# Binder mutants against an ArsR/SmtB family transcription factor

The target is a metalloregulator ArsR/SmtB family transcription factor from Micrococcales.

Target sequence: MVVEIELTDEEVNRIFRALADATRRDIVRRTLVAEVSVSQLAESYDMSFAAVQKHVAVLEEASLVTKEARGRERMVRGVPDRIRQAQRLLDQLEQLWRSRIDRLDALLGEPRQNENAEHEHPEHEHLEHEHPELERKKPNENEKG

Starting minibinder sequence: SGGEEAAEGAEEARLRRLLVLKKRMSPLTRALKSALKAGSDKAKRYIYMYMATHKEAKAVEAQ

Structure prediction before any mutation:
Amino acid sequence: MVVEIELTDEEVNRIFRALADATRRDIVRRTLVAEVSVSQLAESYDMSFAAVQKHVAVLEEASLVTKEARGRERMVRGVPDRIRQAQRLLDQLEQLWRSRIDRLDALLGEPRQNENAEHEHPEHEHLEHEHPELERKKPNENEKG
Amino acid sequence: SGGEEAAEGAEEARLRRLLVLKKRMSPLTRALKSALKAGSDKAKRYIYMYMATHKEAKAVEAQ
């Protein structure tokens, strides 16, 4: 029996974890255009073969790439159907959470809240600066009086 | 009586906690989408925050 399969929470988390690393995101992008060997990836990122294999394994566990042996080389290929699934998921999650919030809000009734708070909407509050706050706290741990 | 009132208060507190957690998920999803599109290093932070918040929400639901 072939059933239309939705992504489970575990699959969503696996995909997000796999895409958290910038190198892994770049590997996916490149391997969707054409298959790329692990050796070529290692050279491109100045990484050991073993380090690239670990990245590829994380991607493979999320089904974002496949790996096939070709002679002595291992070829990595992105999985277009899986990438499209992940893209659709990301596009729909915001609406899904809004719907879930609305249902729970209706069940509970809102406390006296005012939705015209402009400070909660501007995007620049999400992107305060390009530098992470943790980085600034690290350098300024010891202040001289 | 006392037990029943405590159970009702605990359930309301649980549902209000769930509402707070779910209200965080929509902007986290939006921030994550933007960071992934931009190739930003912030994507890792937003993914961690998303996964942690979602895990807490599931734990509260299971109570």

Nothing here is measured in a lab; all structures and effects on binding are computed predictions.

## Mutant 1

Would you keep the binder's His54 to Lys mutation or drop it?

Drop it; predicted binding is worse than for the starting design, the incumbent. His54 lies against target Asp9 and Trp97, while the mutant cannot be placed reliably. A charged lysine may be a poor neighbor for the tryptophan ring, even with an aspartate nearby.

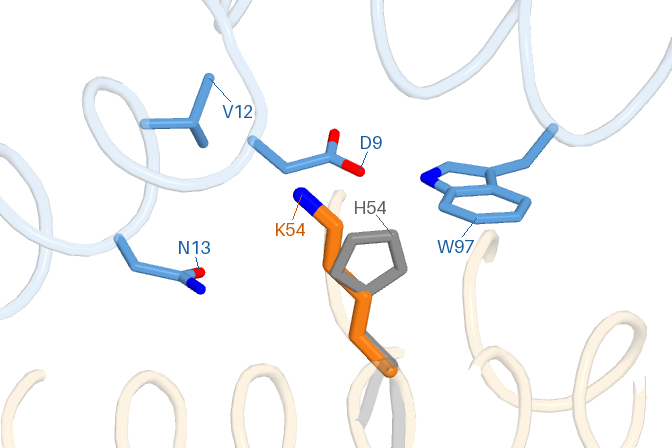
His54 (gray) to Lys (orange) on the incumbent's pose, with target Asp9 and Trp97 in blue. Only one of the repeated predictions is pictured each time, with dashes for its possible hydrogen bonds; the text follows the consensus of the predictions, so the two can differ.

## Mutant 2

Do Ser40 to Met, Ile47 to Val and Met51 to Val help or harm binding?

They harm it badly in the prediction, leaving no trustworthy pose. In the incumbent, the backbone of loop residue Ser40 hydrogen-bonds to target Arg25, Ile47 covers target Phe16 and Ala20, and Met51 meets target Asn13. The shorter valines may leave the second helix underpacked.

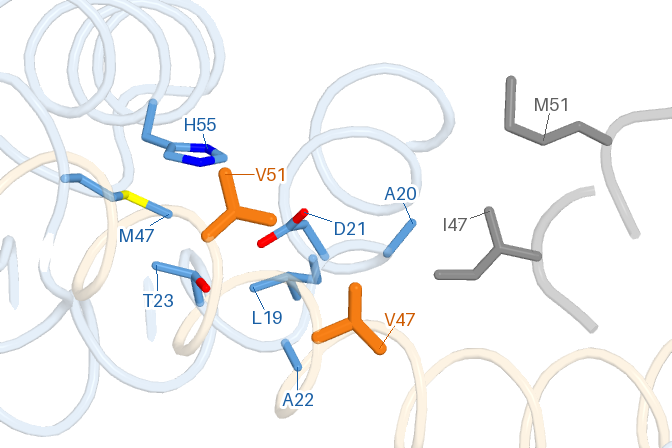
Ile47 to Val and Met51 to Val on the incumbent's pose, with target Leu19, Ala20 and Ala22.

## Mutant 3

Do Met25 to Tyr, Ser26 to Glu and Tyr50 to Ile improve complementarity?

No, modelled binding worsens sharply, and the pose is uncertain. All three original residues lie by target Trp97, though Ser26 only grazes it. Tyr50 hydrogen-bonds to it and also touches target Phe16. Isoleucine offers neither ring nor hydroxyl, one possible cause.

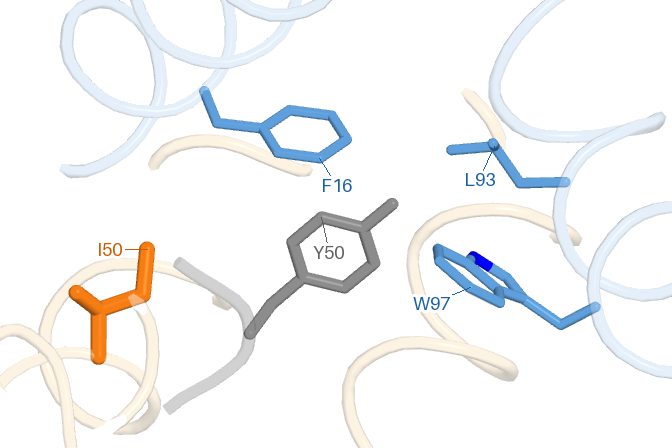
Tyr50 to Ile on the incumbent's pose, with target Phe16, Leu93 and Trp97.

## Mutant 4

Quick check on Leu19 to Pro: gain, loss or wash?

A large predicted loss, with no dependable pose. The binder's Leu19 nestles against target Leu104, Asp105 and Leu108. Proline lacks the backbone hydrogen that helices rely on, so it probably distorts the first helix as well as giving up this packing.

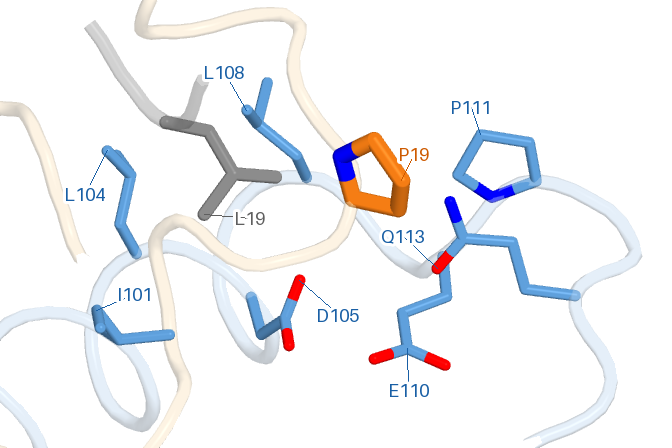
Leu19 to Pro on the incumbent's pose, with target Leu104, Asp105 and Leu108.

## Mutant 5

Would you keep Arg16 to Glu, Arg30 to Met and Lys58 to Val?

Drop them; computed binding suffers, and the placement is unclear. The original residues meet target Leu108, Glu94 and Asp9 respectively, Lys58 through a salt bridge. Removing positive charges that face acidic residues plausibly contributes.

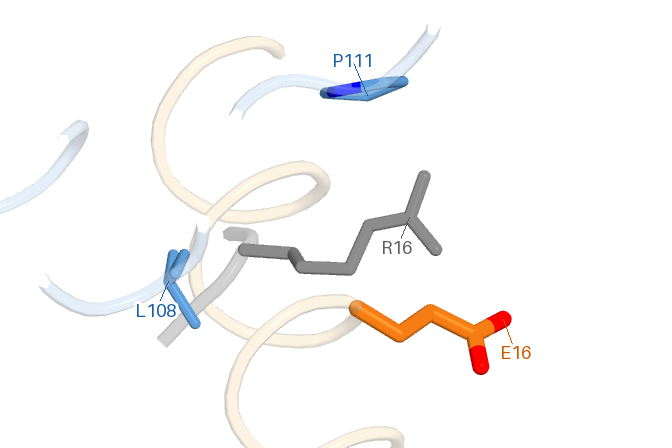
Arg16 to Glu on the incumbent's pose, with target Leu108 and Pro111.

## Mutant 6

Plainly, do Leu15 to Val, Lys22 to Leu and Thr29 to Asn help or harm?

They harm predicted binding greatly. In the incumbent's first helix, Leu15 contacts target Leu104 and Leu108, Lys22 target Trp97, and Thr29 target Leu93 and Glu94. Shorter reach at 15 and 22 could loosen this strip, but there is no reliable pose to confirm it.

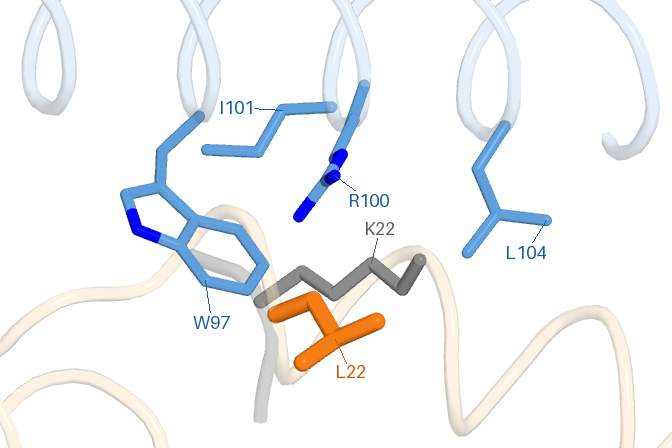
Lys22 to Leu on the incumbent's pose, with target Trp97, Arg100, Ile101 and Leu104.

## Mutant 7

Do Arg16 to Ser, Ser40 to Ala and Tyr46 to Leu improve the fit?

No, binding is expected to be far worse, and the mutant finds no convincing position. Arg16 normally leans on target Leu108, Ser40's backbone bonds to target Arg25, and Tyr46 just brushes target His126 and Leu127. These modest contacts hardly explain so large a drop.

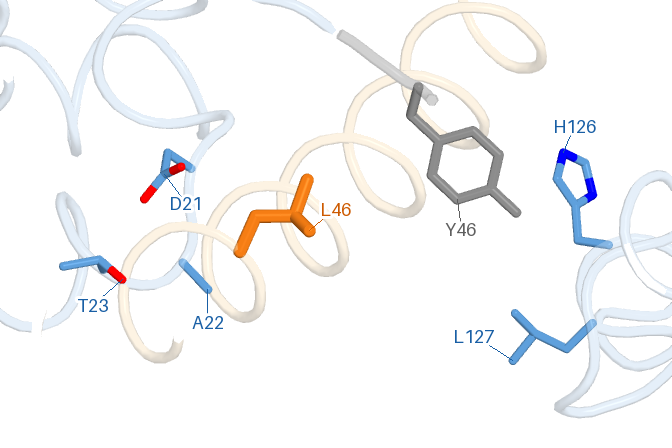
Tyr46 to Leu on the incumbent's pose, with target His126 and Leu127.

## Mutant 8

Is Lys22 to Tyr a gain, a loss or a wash?

A large predicted gain, making this mutant the incumbent. Lysine packs only against target Trp97, whereas tyrosine also reaches target Arg100, Ile101 and Leu104. Its broad ring probably covers this mostly nonpolar patch better, and it removes a positive charge near the arginine. The binder shifts too: its Thr29 gains target Leu90 and its Met51 target Phe16, while its Leu19 leaves target Leu108.

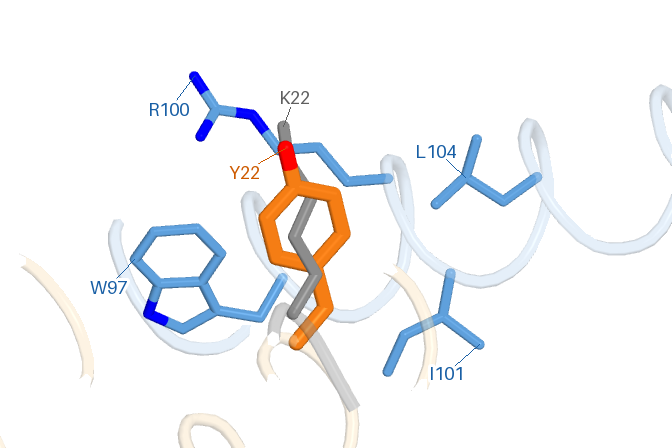
Lys22 to Tyr, with target Trp97, Arg100, Ile101 and Leu104.

## Mutant 9

Would you keep Met25 to Tyr or drop it?

Drop it; modelled binding suffers heavily, and no clear pose emerges. Met25 rests on target Trp97, which the binder's Tyr22 and Tyr50 also contact. Flexible methionine may fit the remaining space better than another rigid ring.

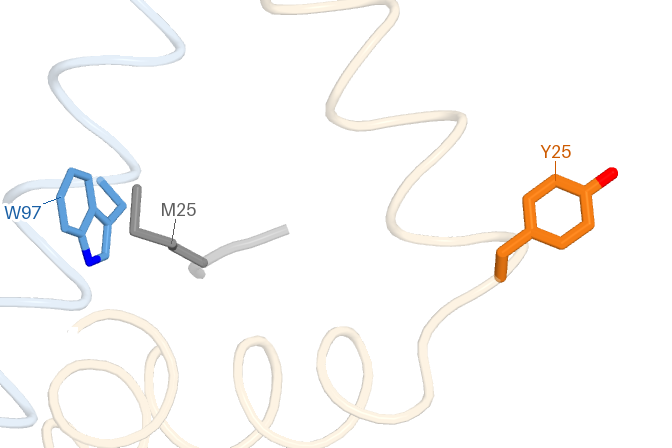
Met25 to Tyr on the incumbent's pose, with target Trp97.

## Mutant 10

Does Met51 to Phe help or harm?

It harms predicted binding severely, leaving the pose in doubt. Met51 lies along target Asn13, Phe16 and Arg17. Phenylalanine is also nonpolar, so the likelier trouble is shape: a stiff ring cannot follow the surface as a slender chain can.

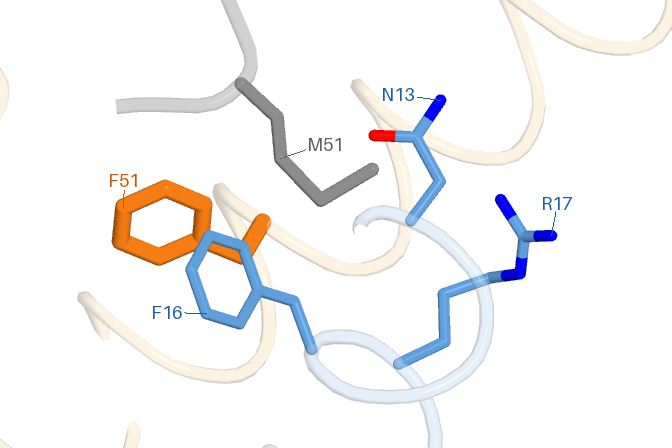
Met51 to Phe on the incumbent's pose, with target Asn13, Phe16 and Arg17.

## Mutant 11

Do Met25 to Trp, Ser40 to Gln and Met51 to Glu improve complementarity?

No, computed binding is much worse, without a credible pose. Tryptophan may crowd target Trp97, and glutamate puts a charge where methionine covers target Phe16. The loop change beside target Arg25 could matter too.

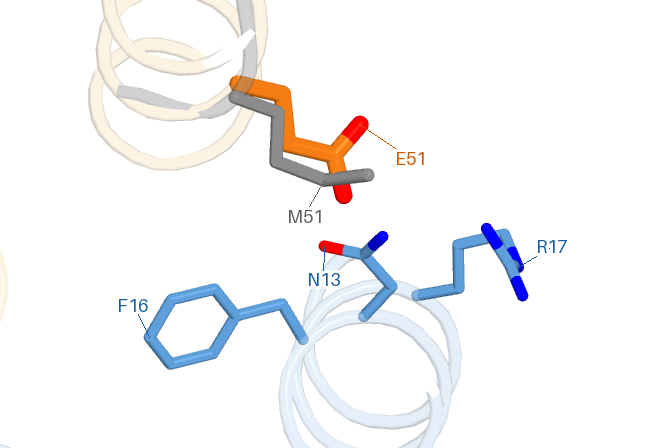
Met51 to Glu on the incumbent's pose, with target Asn13, Phe16 and Arg17.

## Mutant 12

Quick check on Ser40 to Arg, Asp41 to Asn and Ala43 to Val: gain, loss or wash?

A large predicted loss. All three original residues sit around target Arg25, Asp41 only loosely. Adding a positive charge and removing a negative one might repel that arginine, though the mutant's placement is too uncertain to tell.

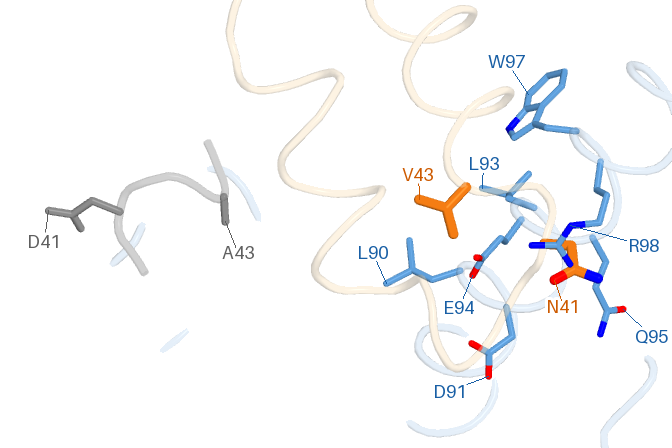
Ala43 to Val and Asp41 to Asn on the incumbent's pose, with target Leu90, Glu94 and Trp97.

## Mutant 13

Are Met25 to Ala, Met51 to Pro and Lys58 to Glu worth keeping?

No; expected binding falls steeply, with no settled pose. Each mutation has a plausible cost. Alanine offers target Trp97 less surface, proline may kink the second helix, and glutamate replaces a salt bridge to target Asp9 with a like charge.

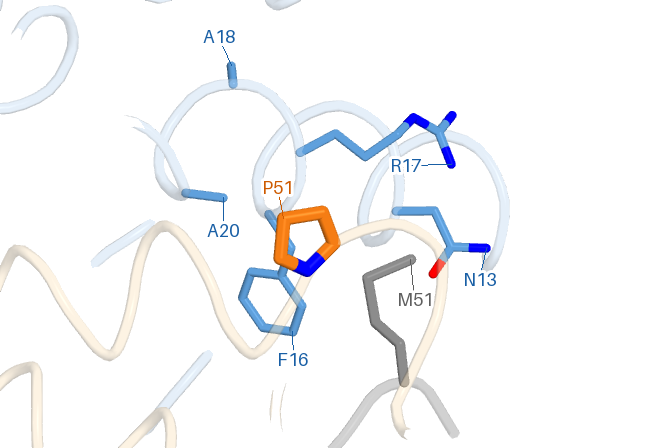
Met51 to Pro on the incumbent's pose, with target Asn13, Phe16 and Arg17.

## Mutant 14

Do Met25 to Ile, Ser40 to Ala and Ile47 to Val help or harm?

They do great harm to modelled binding. Ile25 still meets target Trp97, but Ala40 loses the backbone hydrogen bond to target Arg25, and Val47 falls short of target Leu19. The binder's Tyr50 also stops packing against target Trp97. Several small losses may be adding up.

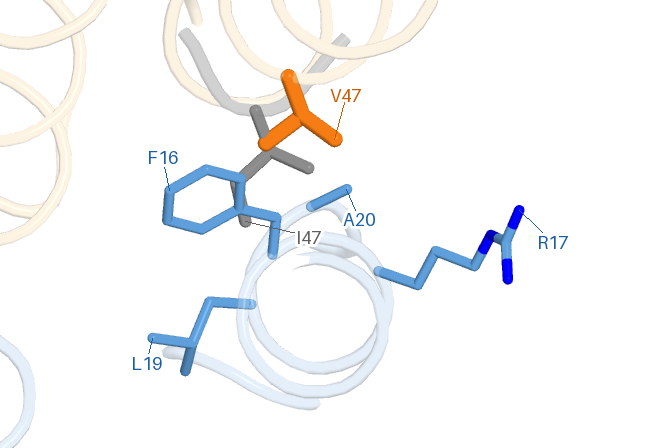
Ile47 to Val, with target Phe16, Leu19 and Ala20.

## Mutant 15

Do Met25 to Phe, Ser26 to Met and Ile47 to Tyr improve the fit?

No, predicted binding is far worse. Met26 gains packing against target Trp97, Arg98 and Ile101, but Tyr47 trades target Leu19 and Ala20 for Arg17. The binder shifts, and its Thr29, Leu36 and Tyr50 each lose some packing. The new rings may be too bulky for it to seat properly.

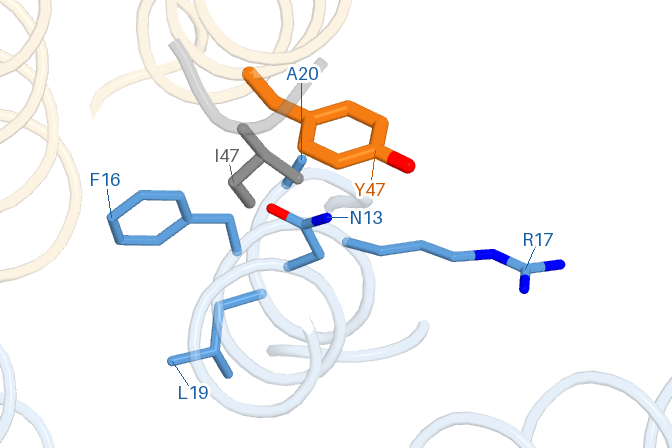
Ile47 to Tyr, with target Phe16, Arg17, Leu19 and Ala20.

## Mutant 16

Arg30 to Glu, Lys33 to Arg and His54 to Met: gain, loss or wash?

A predicted gain, and all three enter the incumbent. Arg33 keeps the salt bridges to target Asp91 and Glu94 and adds a hydrogen bond to the backbone of target Leu90. Met54 takes over the contact with target Trp97. These may outweigh position 30's lost salt bridge to target Glu94, though Glu30 also removes a like charge near target Arg98. No single mutation can take the credit.

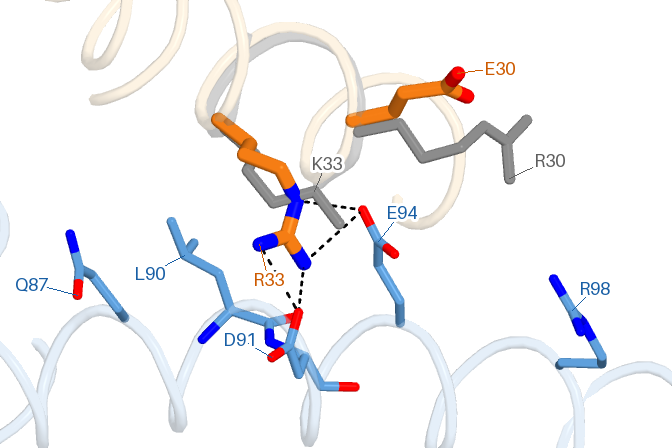
Lys33 to Arg and Arg30 to Glu, with target Leu90, Asp91, Glu94 and Arg98.

## Mutant 17

On this incumbent, would you keep Met25 to Tyr?

Drop it; computed binding suffers. Tyrosine still touches target Trp97, but the binder moves. Its Tyr50 replaces its Thr29 in hydrogen-bonding to that tryptophan, its Leu19 leaves target Asp105, and its Leu32 leaves target Phe16. Accommodating the ring seems to cost packing elsewhere.

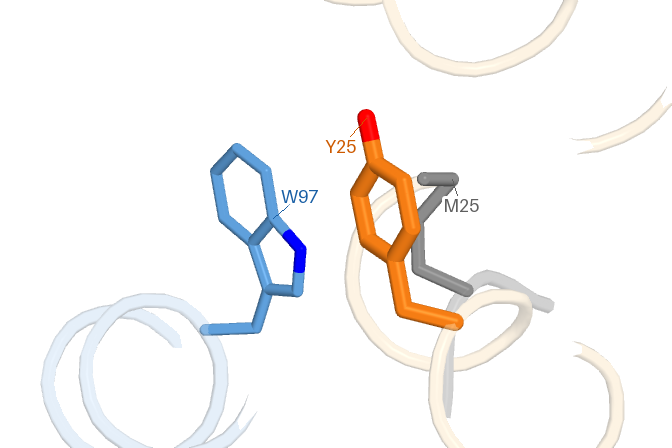
Met25 to Tyr, with the incumbent laid onto the mutant's pose beside target Trp97.

## Mutant 18

Do Ser26 to Leu, Glu30 to Arg and Leu32 to Ile help or harm?

They help predicted binding, and this mutant becomes the incumbent. Where serine only skims the surface, Leu26 packs against target Glu94, Trp97, Arg98 and Ile101. The restored Arg30 regains its salt bridge to target Glu94, despite target Arg98 nearby, and Ile32 keeps the contact with target Phe16. Filling the gap and recovering the charge pair may both contribute.

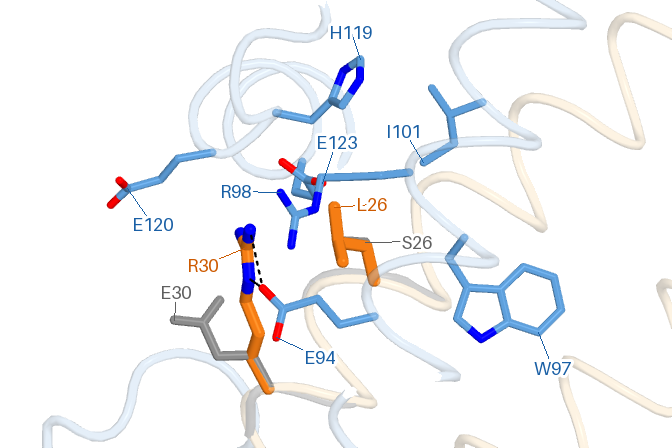
Ser26 to Leu and Glu30 to Arg, overlaid in the mutant's pose, with target Glu94, Trp97, Arg98 and Ile101.

## Mutant 19

Do Leu19 to Lys, Ser40 to Glu and Lys44 to Tyr improve complementarity?

No, modelled binding worsens, so the incumbent stays. Lys19 forms salt bridges with target Asp105 and Glu110 but gives up target Ile101. Glu40 loses the backbone bond to target Arg25, while Tyr44 keeps target Ala20 and adds Pro139. The binder shifts, taking its Leu15 off target Leu104. The new charge pairs apparently fail to repay these losses.

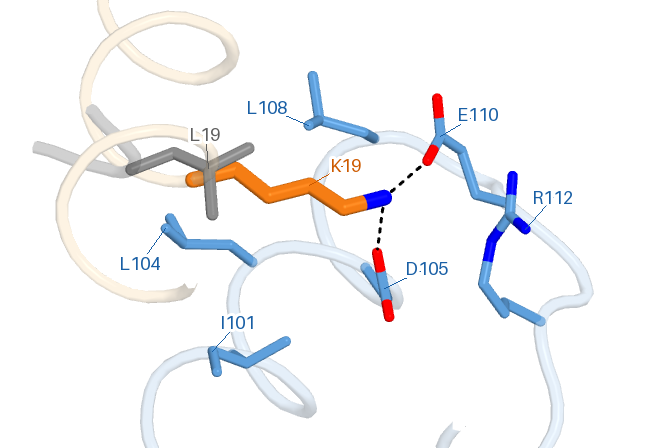
Leu19 to Lys, with target Ile101, Leu104, Asp105 and Glu110.

## What does this target want from a binder?

Mutant 18 is the best overall, with far better predicted binding than the start. It carries Lys22 to Tyr, Ser26 to Leu, Leu32 to Ile, Lys33 to Arg and His54 to Met.

Final sequence: SGGEEAAEGAEEARLRRLLVLYKRMLPLTRAIRSALKAGSDKAKRYIYMYMATMKEAKAVEAQ

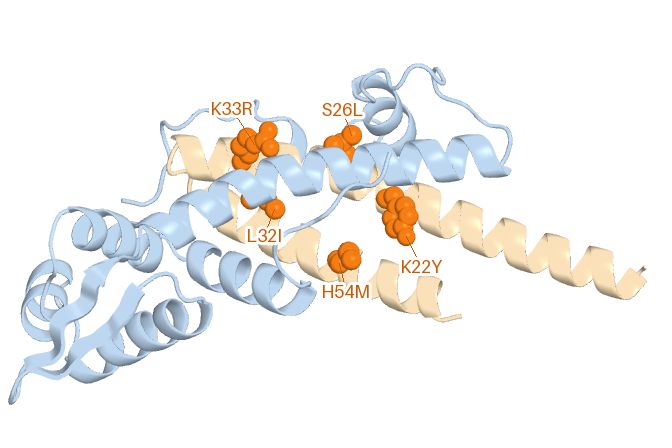
The final complex, target pale blue and binder pale orange, with side chains that differ from the start as orange spheres.

The predictions favor close, largely nonpolar packing around target Trp97, Ile101 and Leu104. Tyrosine at binder position 22 has the clearest support, since it succeeds on its own. Around it belong leucines at 15 and 19, flexible Met25 and hydrogen-bonding Tyr50. Leu26 and Met54 fit here too, although each improves the design only as part of a group.

At target Phe16 and its neighbors, the favored binder side chains are medium-sized and nonpolar: Ile32, Ile47 and Met51. Positive residues suit the acidic edges, with binder Arg30 and Arg33 facing target Glu94 and Asp91, and binder Lys58 facing target Asp9. The loop's Ser40 is best left beside target Arg25; every mutant that changes it fares worse, though always with other mutations present.

The predictions argue against prolines in the helices, rings at 25 or 51, lysine at 54 and, less certainly, resizing Ile47 or trading nonpolar packing for extra salt bridges.